# Substitutions in a minibinder against a bacterial BFN domain-containing protein

Target sequence: MKRFSVNKISYCQSSKGYTIHLQEIGSANNFSILIGNSEAQSVALALEGVQTPRPTTHDIIIDILDSSDIKINRIEINNFENDVFFARILIKSYNFGIKSIDCKPSDAISIALKCNHPIFINDEVIYSIKKSQVMIDSDFNAISEYYKDTKSDTLQKKSNINRLTRALDNAVSKENYEVAAKIRDKIKLIKDA

Starting binder, 63 residues: QEIDMSTAGVLLMILVFEGEIDLARLYLRQLGFTDEAEIERIIEEVKEFIKKDDEEVAKRKHN

Folding the sequences together gives this model.
């Protein structure tokens, strides 16, 4: 099994669905899982750390585990059969040892994000997902152009400024002042537009 | 086909599509937007994106 973290969520126009992008910790391996609208909301809320005014279903599950002194042992994407991904949450207690709870990948990922748990994936599942990811990666270039036409200018500005500000700080710390000046000029151009 | 959006943009699209407008406003405030008129404008832009996307899907189903 290999350890992954969620990198981002993207919109897939052709399916009207969303893709969860997972990155292997300590390597360049990536894969993606296509999910529906309702499933994507919980994952995106967890990924962005949104403080909802009322507890979500996933918050309630975590609270039940905590109140019962039950620990999450491992969160896995453990099987792929008939084009369906399977996930499980391994729970541990002094009362019963280790038990496996079957769930959808979106629910396992949402709980993992809320609990700061890595996601483990079986090697055979990784191989099958890598084949899928090659096809999905071909679609990204076309989607990139469409994304630019529909983003709020202000939201994109804030994201670009934040990314460039981190790059500026890095360039200054390395004493690359020509690079730093170019980055600062680019930030000014975005702010003045 | 996938659209290259920030995760913030994707979450806003999901929330607006599901009718969770109050949660979309809350999220924008958490991102640091303080002007309520700007928040409403961003939400309207997301609604326009969804509408254009629905129209594009309808064209692909060409009768």
């Amino acid at each position: 099994m290999k350890r992954f973290s969620v990198n981002k969520i993207s919109y897939c126009q052709s399916s009207k669905g969303y893709t969860i992008h997972l990155q292997e910790i300590g390597s360049a391996n990536n894969f993606s899982i296509l999910i529906g609208n309702s499933e994507a909301q919980s994952v995106a809320l967890a990924l962005e750390g949104v403080q909802t005014p009322r507890p979500t279903t996933h918050d309630i599950i975590i609270d039940i585990l905590d109140s019962s002194d039950i620990k999450i042992n491992r969160i896995e994407i453990n099987n792929f059969e008939n084009d369906v991904f399977f996930a499980r949450i391994l729970i541990k207690s002094y009362n019963f040892g280790i038990k496996s709870i079957d769930c959808k990948p979106s629910d396992a990922i949402s709980i993992a994000l809320k609990c700061n748990h890595p996601i483990f994936i079986n090697d055979e599942v990784i191989y099958s997902i890598k084949k899928s990811q090659v096809m999905i990666d071909s679609d990204f270039n076309a989607i990139s152009e469409y994304y630019k036409d529909t983003k709020s200018d202000t939201l994109q500005k804030k994201s670009n400024i934040n990314r460039l500000t981190r790059a500026l700080d890095n360039a200054v710390s390395k004493e690359n002042y020509e690079v730093a000046a170019k980055i600062r000029d680019k930030i000014k151009l975005i702010k003045d537009a | 086909q996938e659209i290259d959006m920030s995760t913030a943009g994707v979450l806003l699209m999901i929330l607006v599509f599901e009718g969770e407008i109050d949660l979309a406003r809350l999220y924008l405030r958490q991102l640091g937007f303080t002007d309520e008129a700007e928040i409403e404008r961003i939400i309207e832009e997301v609604k326009e994106f969804i509408k254009k996307d629905d129209e594009e899907v309808a064209k692909r189903k060409h009768n």

The site on the BFN domain-containing protein comprised strand residues around Tyr11 and Tyr18, a helix bearing Asn37 through Glu48, and the following loop. The binder's first helix lay against the target's strands and helix, its second reached the loop, and its third met target Tyr11, Gln13 and Lys16. All structures and binding outcomes were computed, and none was tested experimentally.

Each variant was made from and compared with the reference, the best design up to that point. Residues belong to the binder unless labelled as the target's.

## 1. Positions 1, 2 and 8

This variant had asparagine in place of Gln1, isoleucine in place of Glu2 and proline in place of Ala8. Gln1 had hydrogen-bonded to target Gln13 and Ser14, and Glu2 to target Ser10, Thr19 and His21; Ala8 had grazed target Glu48.

The predicted outcome for binding was an improvement, and the variant became the reference. Positions 1 and 2 lost their contacts, but Pro8 rested against target Glu48, Leu155 and Gln156. Thr7 gained a hydrogen bond to the backbone of target Ile9, and Leu31 met target Lys158 and Ser159. The broader packing may have outweighed the lost terminal bonds.

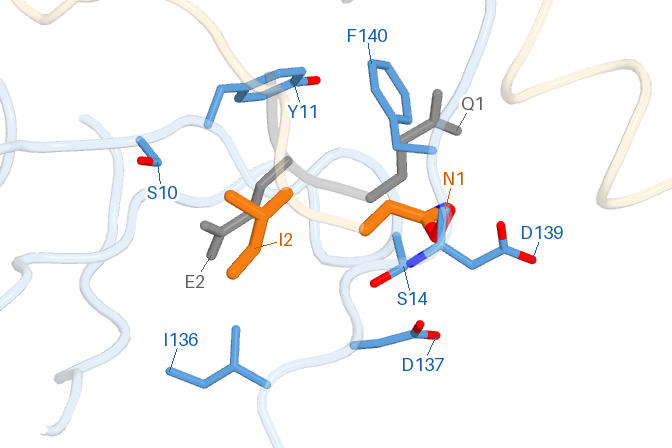
Isoleucine in place of Glu2 and asparagine in place of Gln1 (old side chains gray, new orange), with target residues including Ser10, Tyr11 and Ser14 (blue). In every panel, a dashed line is a polar contact in that particular model; the text counts only contacts that most of the models share.

## 2. Positions 15, 23 and 54

Tyrosine stood in place of Leu15, glutamine in place of Leu23 and asparagine in place of Asp54. Leu15 had contacted target Gln41, Leu23 had covered target Leu45 and Thr52, and Asp54 had paired with target Lys16.

With these installed, the binder was predicted to be inferior. Tyr15 made only marginal contacts, Gln23 moved to target Pro53, and Asn54 turned a salt bridge into a hydrogen bond. New hydrogen bonds from Glu18 and Glu20 apparently did not offset the lost packing and charge pairing.

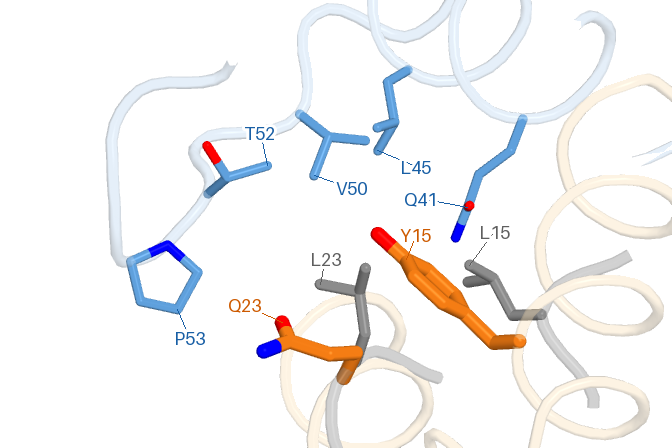
Glutamine in place of Leu23 and tyrosine in place of Leu15, with target Gln41, Leu45 and Pro53.

## 3. Positions 2, 7 and 30

The substitutions were threonine in place of Ile2, proline in place of Thr7 and phenylalanine in place of Gln30. Ile2 had lacked a stable partner, while Thr7 and Gln30 had hydrogen-bonded to the target backbone at Ile9 and Gln51, respectively.

The combination was computed to be strongly unfavorable for binding. Phe30 lay against target Val50, Asn162 and Arg166, whereas Thr2 and Pro7 only brushed the surface. Neither the proline nor the phenylalanine side chain can donate a hydrogen bond, which may explain the decline.

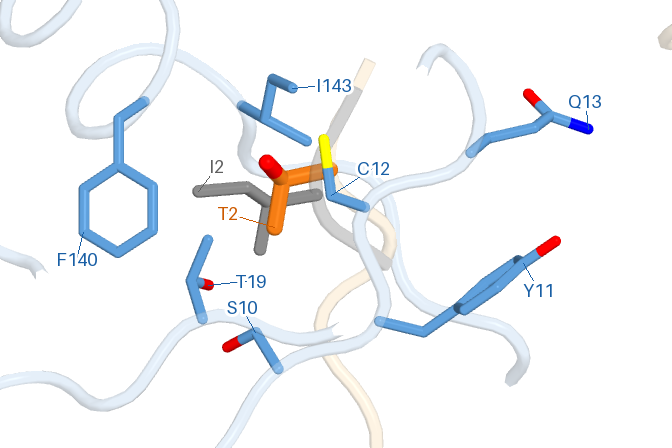
Threonine in place of Ile2, with target Ser10, Tyr11, Cys12 and Phe140.

## 4. Positions 7 and 10

The first helix received asparagine in place of Thr7 and methionine in place of Val10. Thr7 had contacted target Ile9, Leu47 and Glu48, and Val10 had sat against target Ile9, Ser10 and Tyr18.

This variant was expected to bind far worse. Asn7 bonded to the backbone of target Asn7 instead of target Ile9, and Met10 additionally reached target Tyr11. The binder shifted, separating Pro8 from target Leu155 and Gln156. The new side chains probably did not fit the original arrangement.

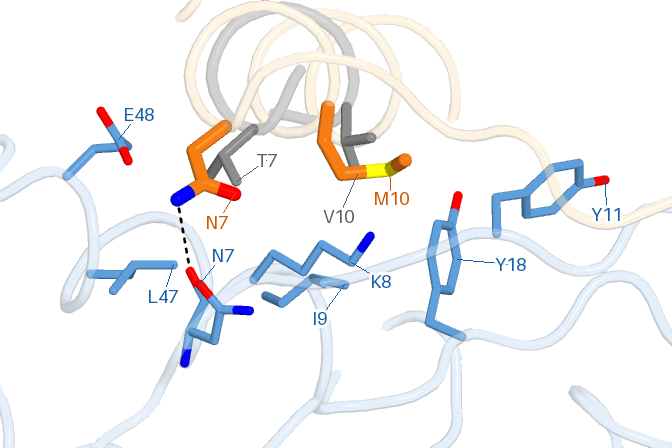
Asparagine in place of Thr7 and methionine in place of Val10, with target Asn7, Ile9 and Tyr18 and the reference superposed on the variant's pose.

## 5. Positions 4, 18 and 56

This variant carried asparagine in place of Asp4, aspartate in place of Glu18 and methionine in place of Glu56. Asp4 had made no lasting contact, Glu18 had grazed target Asn37 and Gln41, and Glu56 had grazed target Gln13.

The computed verdict was roughly neutral, and the reference was retained. Asp18 hydrogen-bonded to target Gln41, while Asn4 and Met56 remained peripheral. That bond apparently added little in this combination.

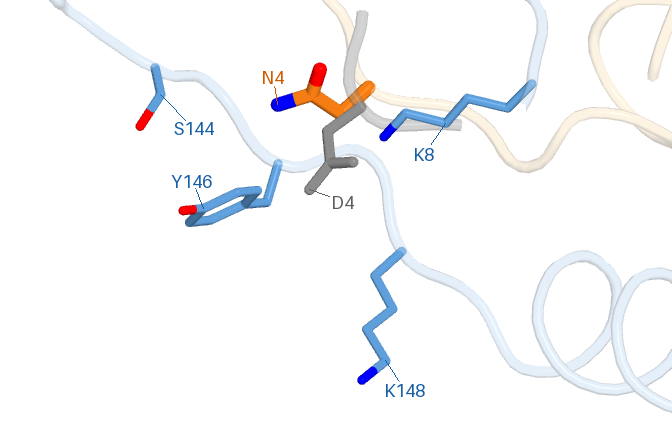
Asparagine in place of Asp4, with target Lys8, Ser144, Tyr146 and Lys148.

## 6. Positions 13, 49 and 53

Phenylalanine stood in place of Met13, lysine in place of Phe49 and valine in place of Asp53. Met13 had contacted target Tyr11 and Tyr18, Phe49 had covered target Ile143 and Tyr147, and Asp53 had hydrogen-bonded to target Tyr11 and Gln13.

The predicted outcome was a steep decline, and the binder could not be placed reliably. Valine cannot reproduce aspartate's hydrogen bonds, and lysine may have suited a nonpolar contact poorly, but the cause remained unresolved.

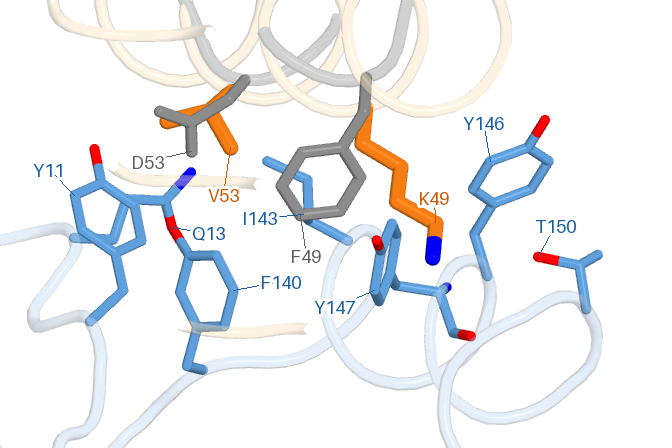
Valine in place of Asp53 and lysine in place of Phe49, superposed on the reference pose, with target Tyr11, Gln13, Ile143 and Tyr147.

## 7. Positions 10, 42 and 57

The substitutions were tyrosine in place of Val10, glutamine in place of Ile42 and methionine in place of Val57. Val10 had rested on the target's strands and Val57 on target Lys16; Ile42 had no consistent target partner.

With these installed, the binder was predicted to be far inferior, and no dependable complex emerged. Together with variant 4, this suggested limited room at position 10, although neither variant isolated it.

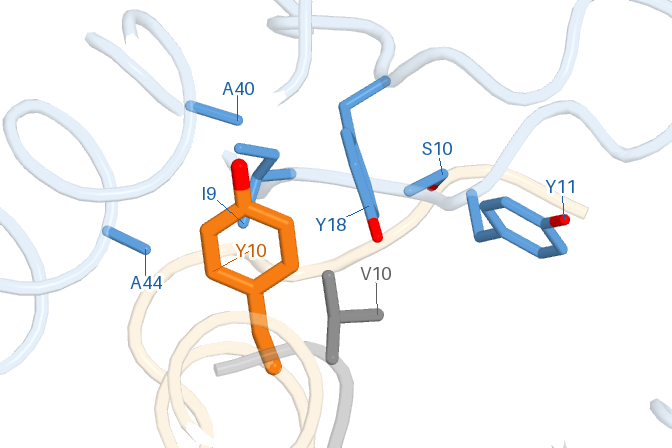
Tyrosine in place of Val10, superposed on the reference pose, with target Ile9, Ser10 and Tyr18.

## 8. Positions 8, 18 and 49

This variant had asparagine in place of Pro8, leucine in place of Glu18 and arginine in place of Phe49. Pro8 had contacted target Glu48, Leu155 and Gln156, Glu18 had skimmed target Asn37 and Gln41, and Phe49 had covered target Ile143 and Tyr147.

The set was modelled as highly unfavorable for binding, leaving the binder's position uncertain. As in variant 6, a charge at position 49 may have disrupted nonpolar packing, though the other substitutions could also have been responsible.

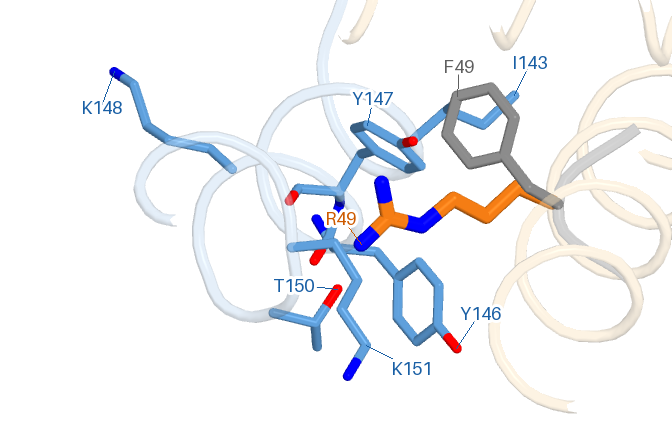
Arginine in place of Phe49, superposed on the reference pose, with target Ile143, Tyr147 and Lys151.

## 9. Positions 15, 45 and 53

Isoleucine stood in place of Leu15, methionine in place of Glu45 and glutamate in place of Asp53. Leu15 had contacted target Gln41, Glu45 had grazed target Lys151, and Asp53 had both bonded to and nestled against target Tyr11 and Gln13.

The variant was expected to bind much worse. The binder shifted, and Ile15 and Met45 held no stable contacts. Glu53 kept the hydrogen bonds but not the packing, so its extra length may have disturbed the fit.

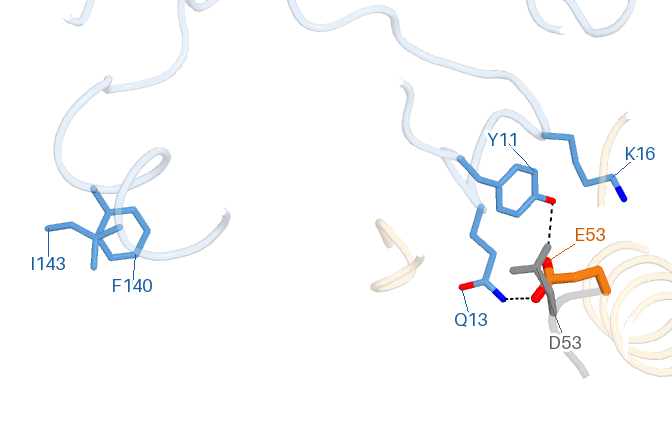
Glutamate in place of Asp53, with target Tyr11, Gln13 and Lys16.

## 10. Positions 1 and 11

The substitutions were histidine in place of Asn1 and valine in place of Leu11. Asn1 had lacked a stable partner, and Leu11 had lain against target Ala44, Leu45 and Glu48.

The predicted verdict was approximately neutral, so the reference stayed. His1 remained unengaged. The shorter Val11 lost target Leu45 but kept target Ala44 and Glu48, which apparently sufficed.

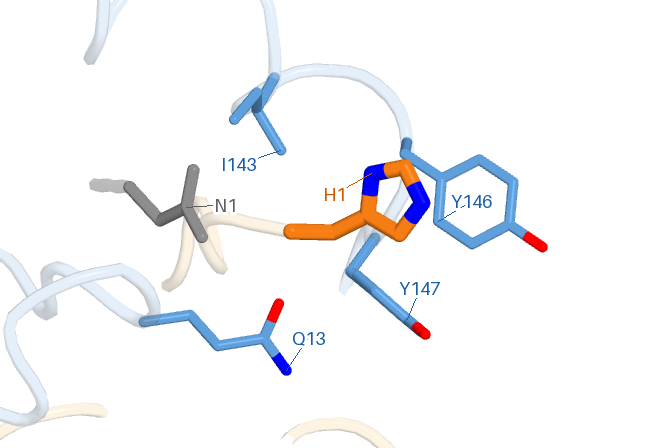
Histidine in place of Asn1, with target Gln13, Ile143 and Tyr146 and the reference superposed on the variant's pose.

## 11. Positions 2, 3 and 14

This variant carried glutamate in place of Ile2, methionine in place of Ile3 and tyrosine in place of Ile14. Ile2 had been unengaged, Ile3 had contacted target Ile143, and Ile14 had sat among target Tyr18, Ala40 and Gln41.

The computed outcome was a large decline, without a reliable binding geometry. The starting design had accommodated Glu2, so crowding by Tyr14 between the target's strand and helix seemed a likelier, though unproven, cause.

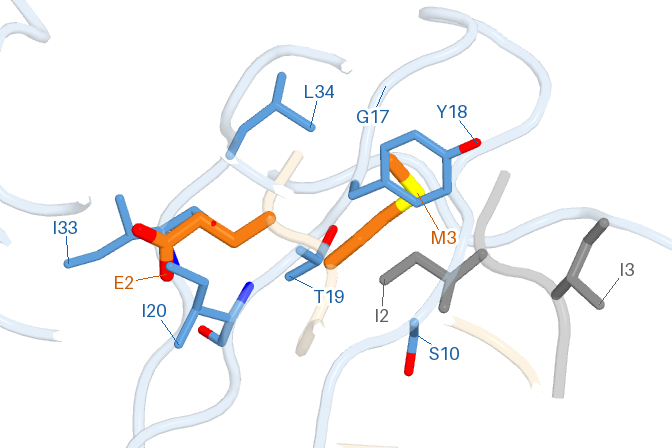
Glutamate in place of Ile2 and methionine in place of Ile3, superposed on the reference pose, with target Ser10, Tyr18 and Thr19.

## 12. Positions 1 and 14

Serine stood in place of the unengaged Asn1, and asparagine in place of Ile14, which had contacted target Tyr18, Ala40 and Gln41.

With both installed, the binder was predicted to be much inferior, and its placement was uncertain. Position 1 had accepted several polar residues, which pointed to position 14. Asparagine was probably too polar for that recess, as tyrosine may have been too large.

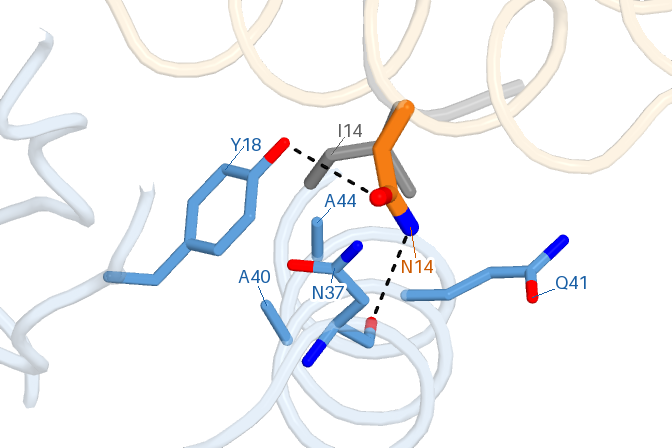
Asparagine in place of Ile14, with target Tyr18, Ala40 and Gln41.

## 13. Positions 18 and 61

The substitutions were asparagine in place of Glu18 and glutamine in place of Lys61. Glu18 had only skimmed target Asn37 and Gln41, and Lys61 had made no lasting contact.

The pair was computed to be favorable for binding, and this variant became the reference. Asn18 hydrogen-bonded to both target Asn37 and Gln41, Gln61 stayed unengaged, and Thr7 lost its contact with target Leu47. Asn18 was the likelier contributor: its amide both donates and accepts hydrogen bonds, whereas the aspartate of variant 5 could only accept them.

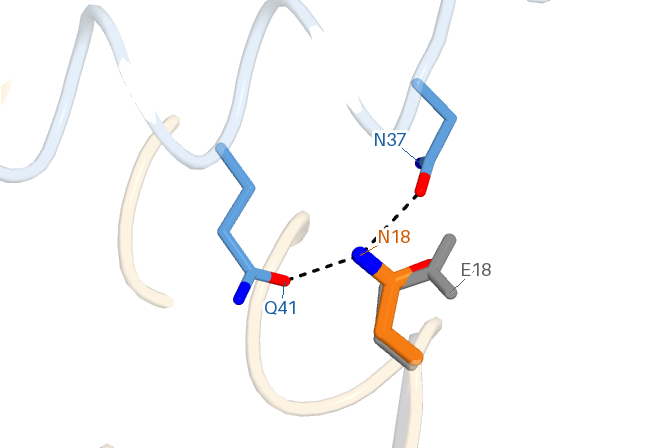
Asparagine in place of Glu18, with target Asn37 and Gln41.

## 14. Positions 11, 30 and 60

This variant had methionine in place of Leu11, glutamate in place of Gln30 and lysine in place of Arg60. Leu11 had contacted target Ala44, Leu45 and Glu48. Gln30 had lain against target Val50 and Gln51, bonding to the latter's backbone, and Arg60 had hydrogen-bonded to target Gln13.

The variant was expected to bind far worse. Met11 and Lys60 preserved their predecessors' contacts, but Glu30 only brushed the target, and Thr7 lost its bond to target Ile9. As in variant 3, removing a hydrogen-bond donor at position 30 plausibly contributed.

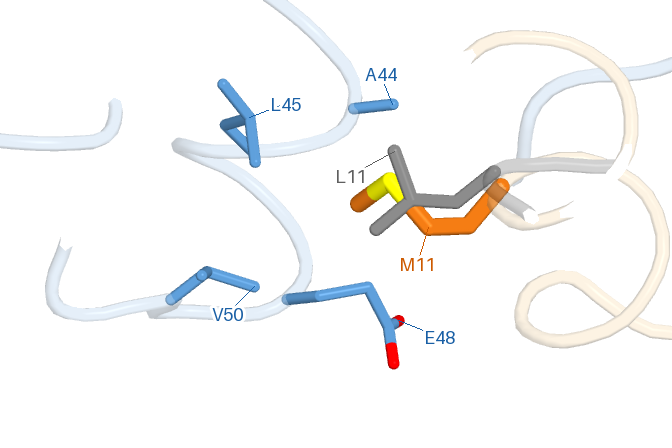
Methionine in place of Leu11, with target Ala44, Leu45 and Glu48.

## 15. Positions 17 and 28

Arginine stood in place of Phe17 and alanine in place of Leu28. Phe17 had rested on target Asn37, and Leu28 had grazed target Leu155.

The computed verdict was about neutral, and the reference was kept. Ala28 made no stable contact, Arg17 approached the likewise positive target Lys16, and Asp53 lost its salt bridge to that lysine. The contacts did not explain why this was tolerated.

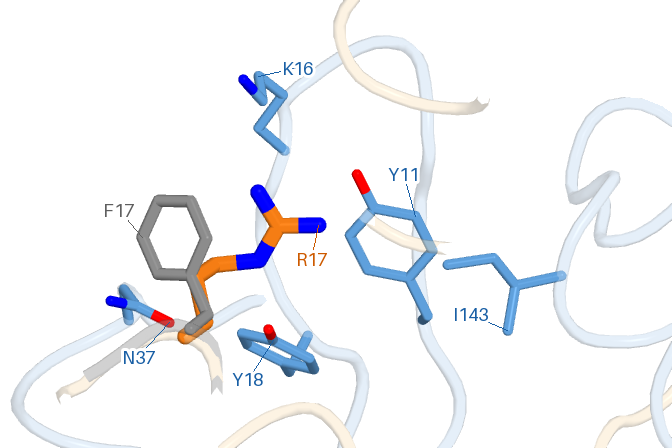
Arginine in place of Phe17, with target Lys16, Tyr18 and Asn37.

## The resulting design

Variant 13 was the best predicted binder, carrying Asn1, Ile2 and Pro8 from variant 1 together with Asn18 and Gln61.

Final sequence: NIIDMSTPGVLLMILVFNGEIDLARLYLRQLGFTDEAEIERIIEEVKEFIKKDDEEVAKRQHN

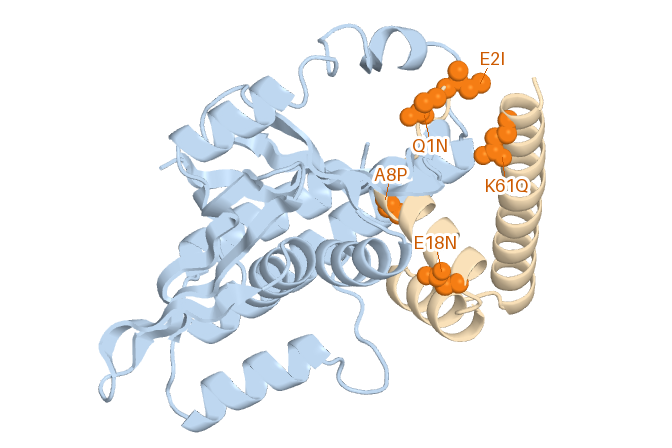
The final complex, with the target pale blue, the binder pale orange and side chains differing from the start as orange spheres.

## What the predictions favored

Because substitutions came in groups, individual preferences were inferred. The predictions favored a compact nonpolar face on the first helix: Pro8 against target Leu155 and Gln156, Val10 on the strands, leucine or valine at position 11 over target Ala44, and Ile14 between target Tyr18 and Ala40. Leu15 and Leu23 extended this packing along the target helix.

Around that face, they favored polar side chains of matching reach. Thr7 and Gln30 bonded to the target backbone, Asn18 paired with target Asn37 and Gln41, Asp53 engaged target Tyr11 and Gln13, and Asp54 met the positive target Lys16.

Changes to avoid, on these predictions, were added bulk at positions 10 or 14, polarity at 14, positive charge in place of Phe49, loss of the donor at 30, and the tested replacements of Thr7 and Asp53.